Fifteen worked questions on a nanobody against a PIN-like protein

The target is a bacterial DUF5615 family PIN-like protein, and the binder is a nanobody; residues of each are numbered sequentially along the chain shown.

Target sequence: MKFLIDECLSPDLVAIARRKGFYESTHITWLGLQSASDWTIVPRAVEDGYVIVTNNTTDFTSLVERETIHAGLVCLNIEPAHMSLNSQKCLFEYALEQLQGEEPINEVLDITLTDKGIRAVRYEWPSRS

Starting nanobody, the first current lead: QVQLVESGGGSVQAGGSLRLSCAASGSISSFYVLGWFRQAPGKEREGVAALDVKYNFPYYANSVKGRFTVSLDNAKNTVYLQMNSLKPEDTALYYCAATRASIGLWLDPDKYDYWGQGTQVTVSA

Every structure and every outcome below is computed by a structure prediction model; no assay has measured any of them.

Does L107->I bring about stronger binding than that of the current lead?

Prediction: No, binding weakens greatly, and the current lead stays. L107 sits in CDR3, where its backbone hydrogen-bonds with the backbone of the target's K116. With I107 the model finds no placement it trusts, so the new contacts can't be read. The two side chains are equally oily and similar in size, but isoleucine branches right beside the backbone. That may disturb a residue whose backbone does the work.

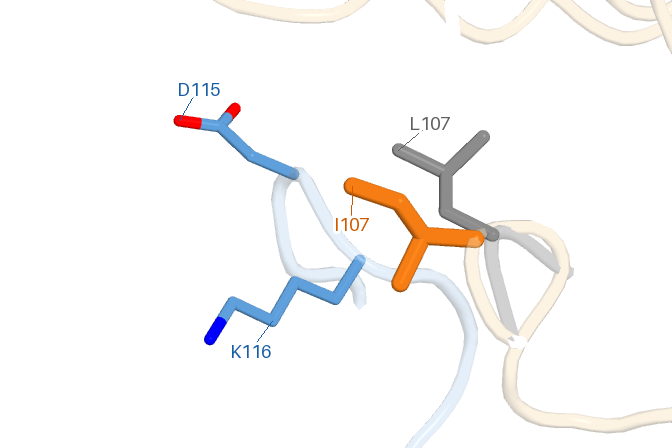
Close-up of L107->I, with the old side chain in gray, the new one in orange and the target's D115 and K116 in blue. Here and below, any dashes link polar atoms that lie close in one sampled model; a bond that most other predictions lack is treated as absent in the text.

Will the target be bound less tightly after Y59->H?

Prediction: No, about equally tightly, so the current lead stays. Y59, in CDR2, uses its side chain to hydrogen-bond to the backbone of the target's T114 and D115, and it lies against D115 and K116. H59 keeps those hydrogen bonds, adds one to the backbone of G117, and touches L113, D115 and G117. Elsewhere, the binder's S102 loses its hydrogen bond to the target's E97. One polar ring has replaced another, which probably explains why so little changes.

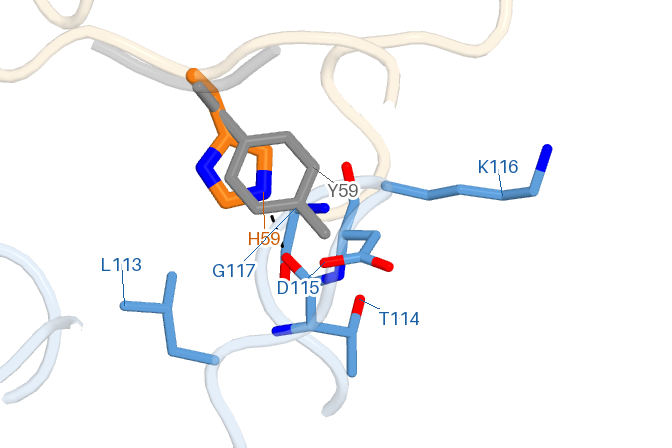
Close-up of Y59->H beside the target's L113, T114, D115, K116 and G117.

Does D52->V + Y55->K + L105->Y + W106->D improve binding to the target?

Prediction: No, it makes binding much worse, and the current lead stays. In CDR2, D52 rests on the target's C90, while Y55 covers I16, K89, C90 and E93 and hydrogen-bonds to N86 and E93. In CDR3, L105 only grazes the target, but W106 lies on C90 and I118 and pairs its backbone with that of K116. The mutant gives no dependable pose. K55 would bring a positive charge near the target's K89, and D106 swaps a large aromatic ring for a small charged group. Either could do harm, but the changes came together, so the blame can't be divided.

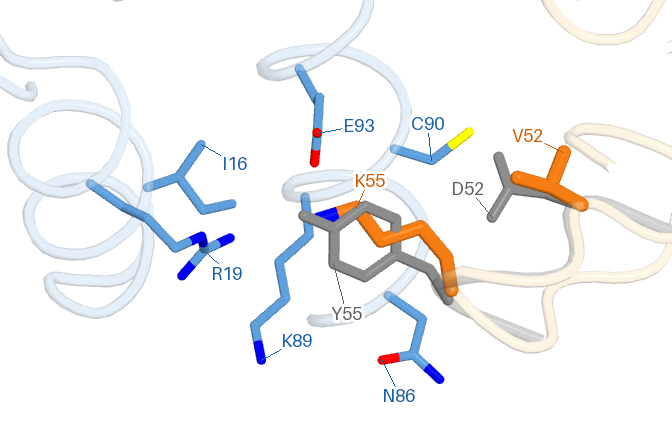
Close-up of Y55->K and D52->V, with the mutant laid onto the earlier design's pose, beside the target's I16, R19, N86, K89, C90 and E93.

Does Y55->L + G104->E bring about stronger binding than that of the current lead?

Prediction: No, binding weakens greatly, and the current lead stays. L55 would still be oily but can't make the tyrosine side chain's hydrogen bond to the target's E93. G104, in CDR3, pairs its backbone with that of the target's I118, and E104 puts a sizable charged side chain where there was none. The model loses its confident placement, and this mutant alone can't say which change matters more.

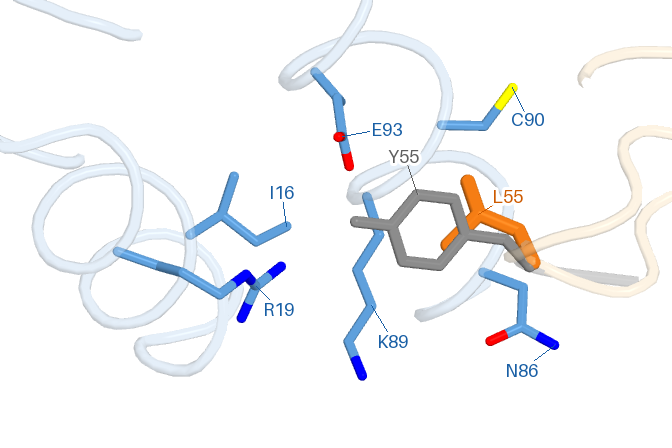
Close-up of Y55->L, with the mutant laid onto the earlier design's pose, beside the target's I16, R19, N86, K89, C90 and E93.

Will the target be bound less tightly after G104->Y?

Prediction: Yes, far less tightly, and the current lead stays. This mutant tests position 104 by itself. Glycine has no side chain, and here its backbone meets the backbone of the target's I118. Once tyrosine is there, the predicted complex is no longer reliable enough to read. The likely reason is bulk: a large ring may not fit where the two backbones come together.

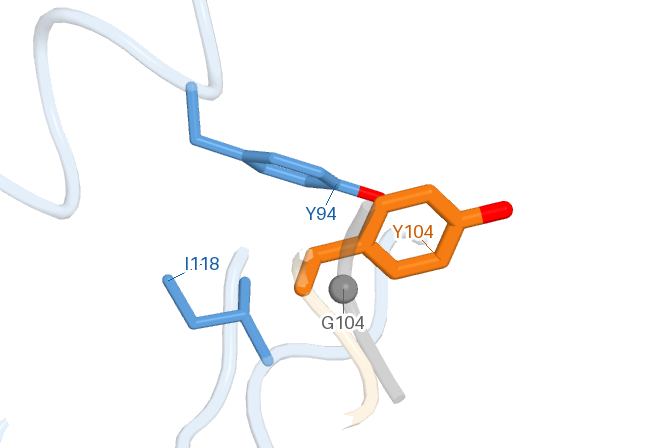
Close-up of G104->Y beside the target's Y94 and I118.

Does Y55->Q improve binding to the target?

Prediction: No, it makes binding much worse, and the current lead stays. Here position 55 changes alone. Glutamine is polar and can form hydrogen bonds, but it lacks the aromatic ring that Y55 lays across the target's I16, K89, C90 and E93. No trustworthy pose comes back. In this version of the binder, losing the ring is a plausible cause.

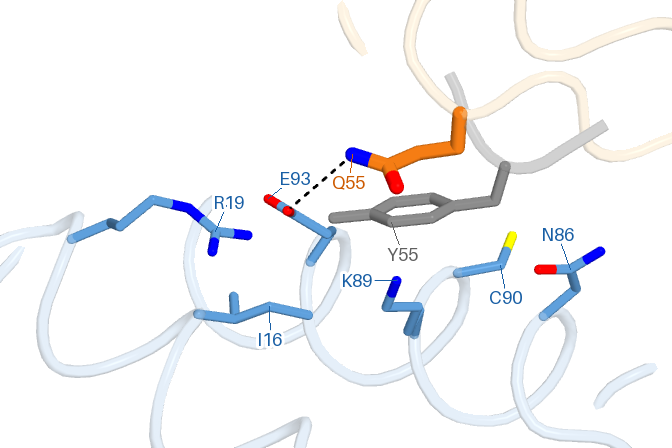
Close-up of Y55->Q beside the target's I16, R19, N86, K89, C90 and E93.

Does Y59->L bring about stronger binding than that of the current lead?

Prediction: Yes, far stronger binding results, and this mutant becomes the current lead. L59 gives up the tyrosine side chain's hydrogen bonds to the backbone of the target's T114 and D115, but still lies on D115 and K116. Nearby, the binder's N62 gains a hydrogen bond to D115 and its W106 reaches G117. K54 no longer rests on E93, and S102 loses its hydrogen bond to E97. Leucine may do well because it is oily and leaves no polar group in need of a partner, though the contacts alone would not foretell so large a gain.

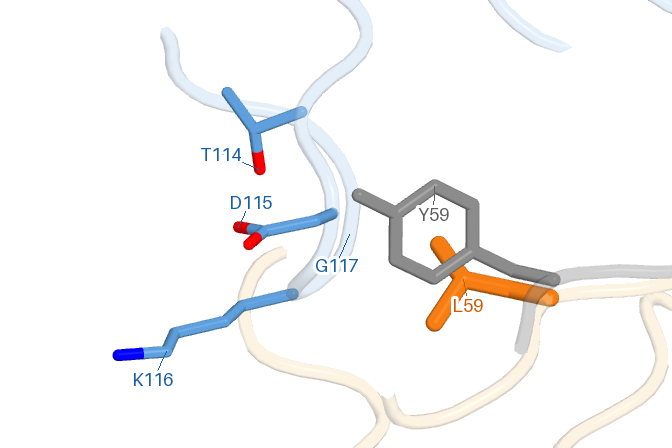
Close-up of Y59->L beside the target's T114, D115, K116 and G117.

Will the target be bound less tightly after D52->Y + L105->E?

Prediction: No, more tightly, and this mutant becomes the current lead. D52 touches the target's C90; Y52 lies on I118 instead. L105 only grazes K116, whereas E105 rests on it, and their opposite charges should suit each other. The binder's K65 also gains a salt bridge with D115, and its W106 a side-chain hydrogen bond to the backbone of D115. Some contacts go: L59 leaves K116, N62 loses its hydrogen bond to D115, and W106 leaves C90. The two changes share the credit.

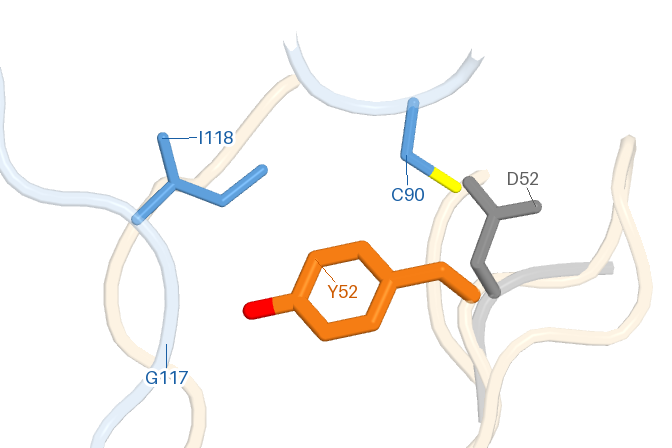
Close-up of D52->Y beside the target's C90, G117 and I118.

Does Y32->R improve binding to the target?

Prediction: No, it's roughly neutral, and the current lead stays. Y32, in CDR1, only grazes the target's Y94 and I118. R32 forms a salt bridge with E97, as opposite charges can. Meanwhile Y52 leaves I118, E105 leaves K116, and W106 loses its hydrogen bond to the backbone of D115, though W106 now touches C90 and I118. The new salt bridge may simply be offset by these losses.

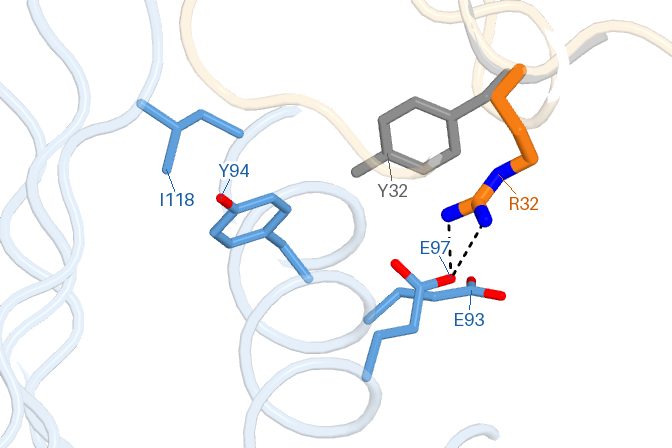
Close-up of Y32->R beside the target's E93, Y94, E97 and I118.

Does S102->F bring about stronger binding than that of the current lead?

Prediction: Yes, stronger binding results, and this mutant becomes the current lead. S102, in CDR3, is small and polar and only skims the target's Y94 and E97. F102 lies across C90, E93, Y94 and E97. The likely gain is the larger oily surface, above all against the aromatic Y94. It outweighs some small losses, including L59's contact with D115 and E105's with K116.

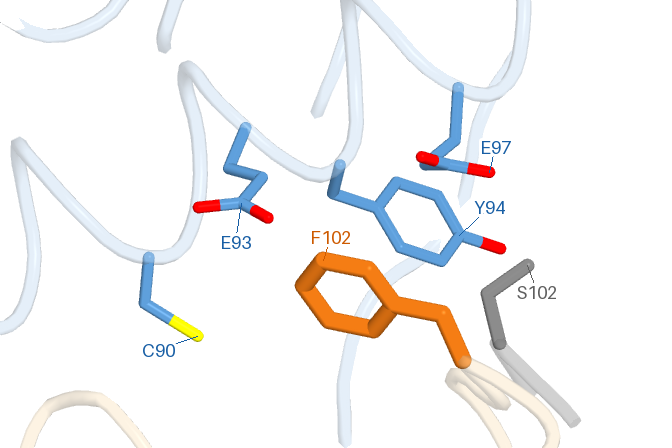
Close-up of S102->F beside the target's C90, E93, Y94 and E97.

Will the target be bound less tightly after G104->Q?

Prediction: Yes, far less tightly, and the current lead stays. The binder around it has improved, yet G104 still pairs its backbone with that of the target's I118. Glutamine is uncharged and not aromatic, but the model again fails to place the mutant with confidence. What it shares with the other replacements tried here is a sizable side chain, so lack of room remains the simplest inference.

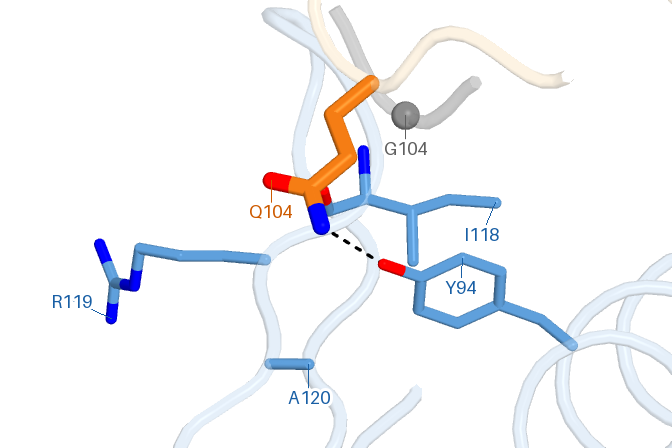
Close-up of G104->Q beside the target's Y94, I118, R119 and A120.

Does Y55->G improve binding to the target?

Prediction: No, it makes binding much worse, and the current lead stays. This time there are contacts to read. G55 keeps the backbone hydrogen bond to the target's N86, but everything the tyrosine side chain did at I16, K89, C90 and E93 is gone. F102 also leaves C90, and L59 leaves L113. The backbone hydrogen bond alone seems not to be enough.

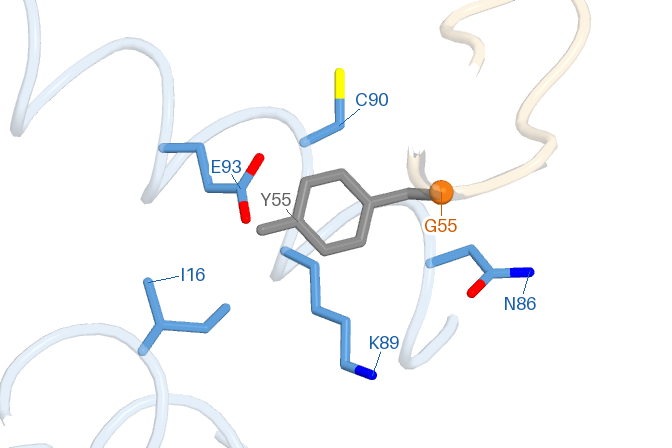
Close-up of Y55->G beside the target's I16, N86, K89, C90 and E93.

Does Y52->I + Y55->S + F102->I + L107->F bring about stronger binding than that of the current lead?

Prediction: Yes, stronger binding results, and this mutant becomes the current lead. I52 keeps its contact with the target's C90 but leaves I118. S55 keeps the backbone hydrogen bond to N86 and still touches K89 and C90, losing I16 and E93. I102 stays on Y94 and E97, and F107 on K116. The binder's N56 gains a backbone hydrogen bond to N86, F57 touches N86, and L59 touches K116. Against that, K65 loses its salt bridge with D115. Several side chains touch less than before, so the contacts don't fully explain the gain, and no single change can claim it.

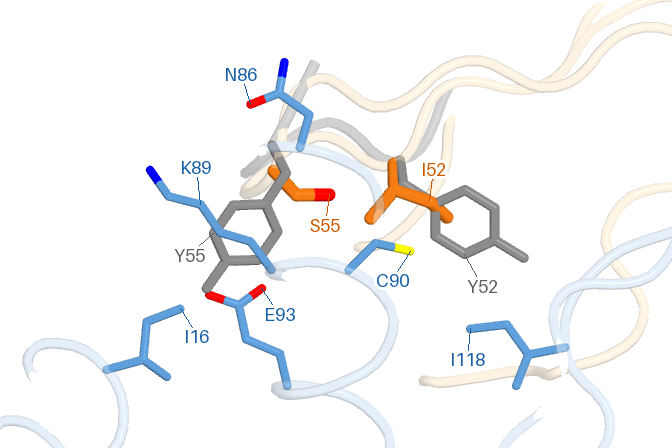
Close-up of Y55->S and Y52->I beside the target's I16, N86, K89, C90, E93 and I118.

Will the target be bound less tightly after I102->V?

Prediction: No, about equally tightly, so the current lead stays. V102 touches the same target residues as I102, Y94 and E97. Valine is slightly smaller but just as oily in character, which probably explains the tie.

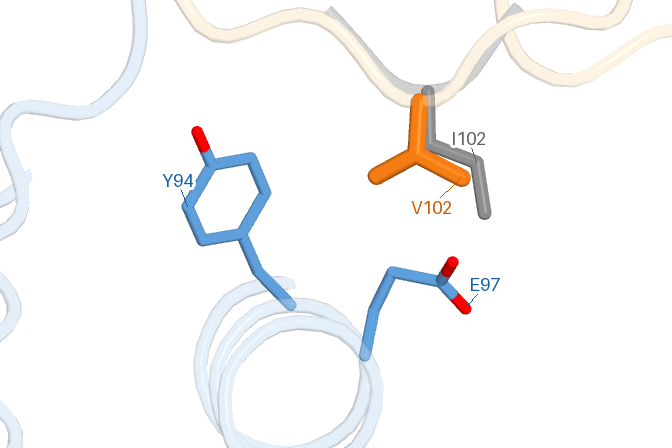
Close-up of I102->V beside the target's Y94 and E97.

Does I52->E + S55->R + I102->T + I103->D improve binding to the target?

Prediction: No, it makes binding much worse, and the current lead stays. I52 rests on the target's C90, S55 on K89 and C90, and I102 on Y94 and E97, while I103 only grazes Y94. The mutant swaps three oily side chains for polar or charged ones and sets R55 near the like-charged K89. The model offers no pose worth reading. The loss of oily surface is a reasonable suspect, but the changes can't be separated.

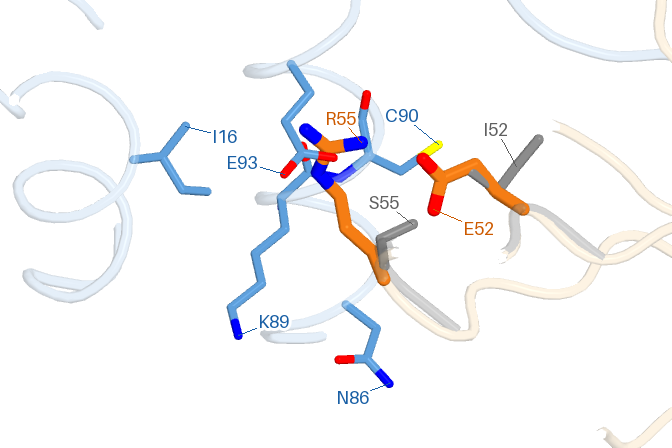
Close-up of S55->R and I52->E, with the mutant laid onto the earlier design's pose, beside the target's I16, N86, K89, C90 and E93.

The best design overall is therefore the mutant that introduced I52, S55, I102 and F107, which also carries L59 and E105 from earlier leads. It is predicted to bind far better than the starting nanobody.

Best design: QVQLVESGGGSVQAGGSLRLSCAASGSISSFYVLGWFRQAPGKEREGVAALIVKSNFPLYANSVKGRFTVSLDNAKNTVYLQMNSLKPEDTALYYCAATRAIIGEWFDPDKYDYWGQGTQVTVSA

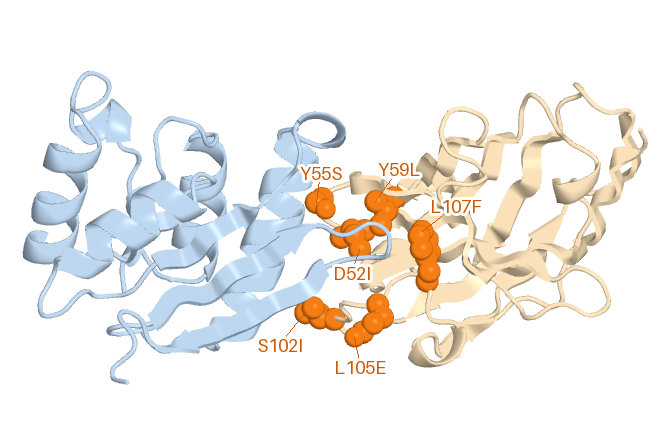
The whole complex, target in pale blue and binder in pale orange, with the side chains that differ from the start as orange spheres.

What does this target want from a binder? The predictions favor oily side chains over much of the surface. At 102, phenylalanine, isoleucine and valine all do well against the target's Y94 and E97. At 59, leucine beats tyrosine, while histidine only equals it. At 52, tyrosine and isoleucine both appear in improved mutants, though always alongside other changes.

They also favor leaving G104 alone: every larger side chain tried there goes with a large predicted loss, twice as the only change. Position 107 takes phenylalanine in a winning combination but not isoleucine by itself. W106 is best kept, since it spans C90, L113, G117 and I118 in the best design, and its one replacement, in a mixed mutant, fails.

Position 55 calls for caution. Glutamine and glycine fail alone, and leucine, lysine and arginine fail in company, yet serine succeeds alongside three other changes. Serine's success may depend on those partners.

Charge is best used where it meets its opposite, as K54 does with the target's E93. A new salt bridge is no guarantee, as R32 shows. The things to avoid are bulk at 104 and, more tentatively, charge at 52 or a positive charge at 55 near K89.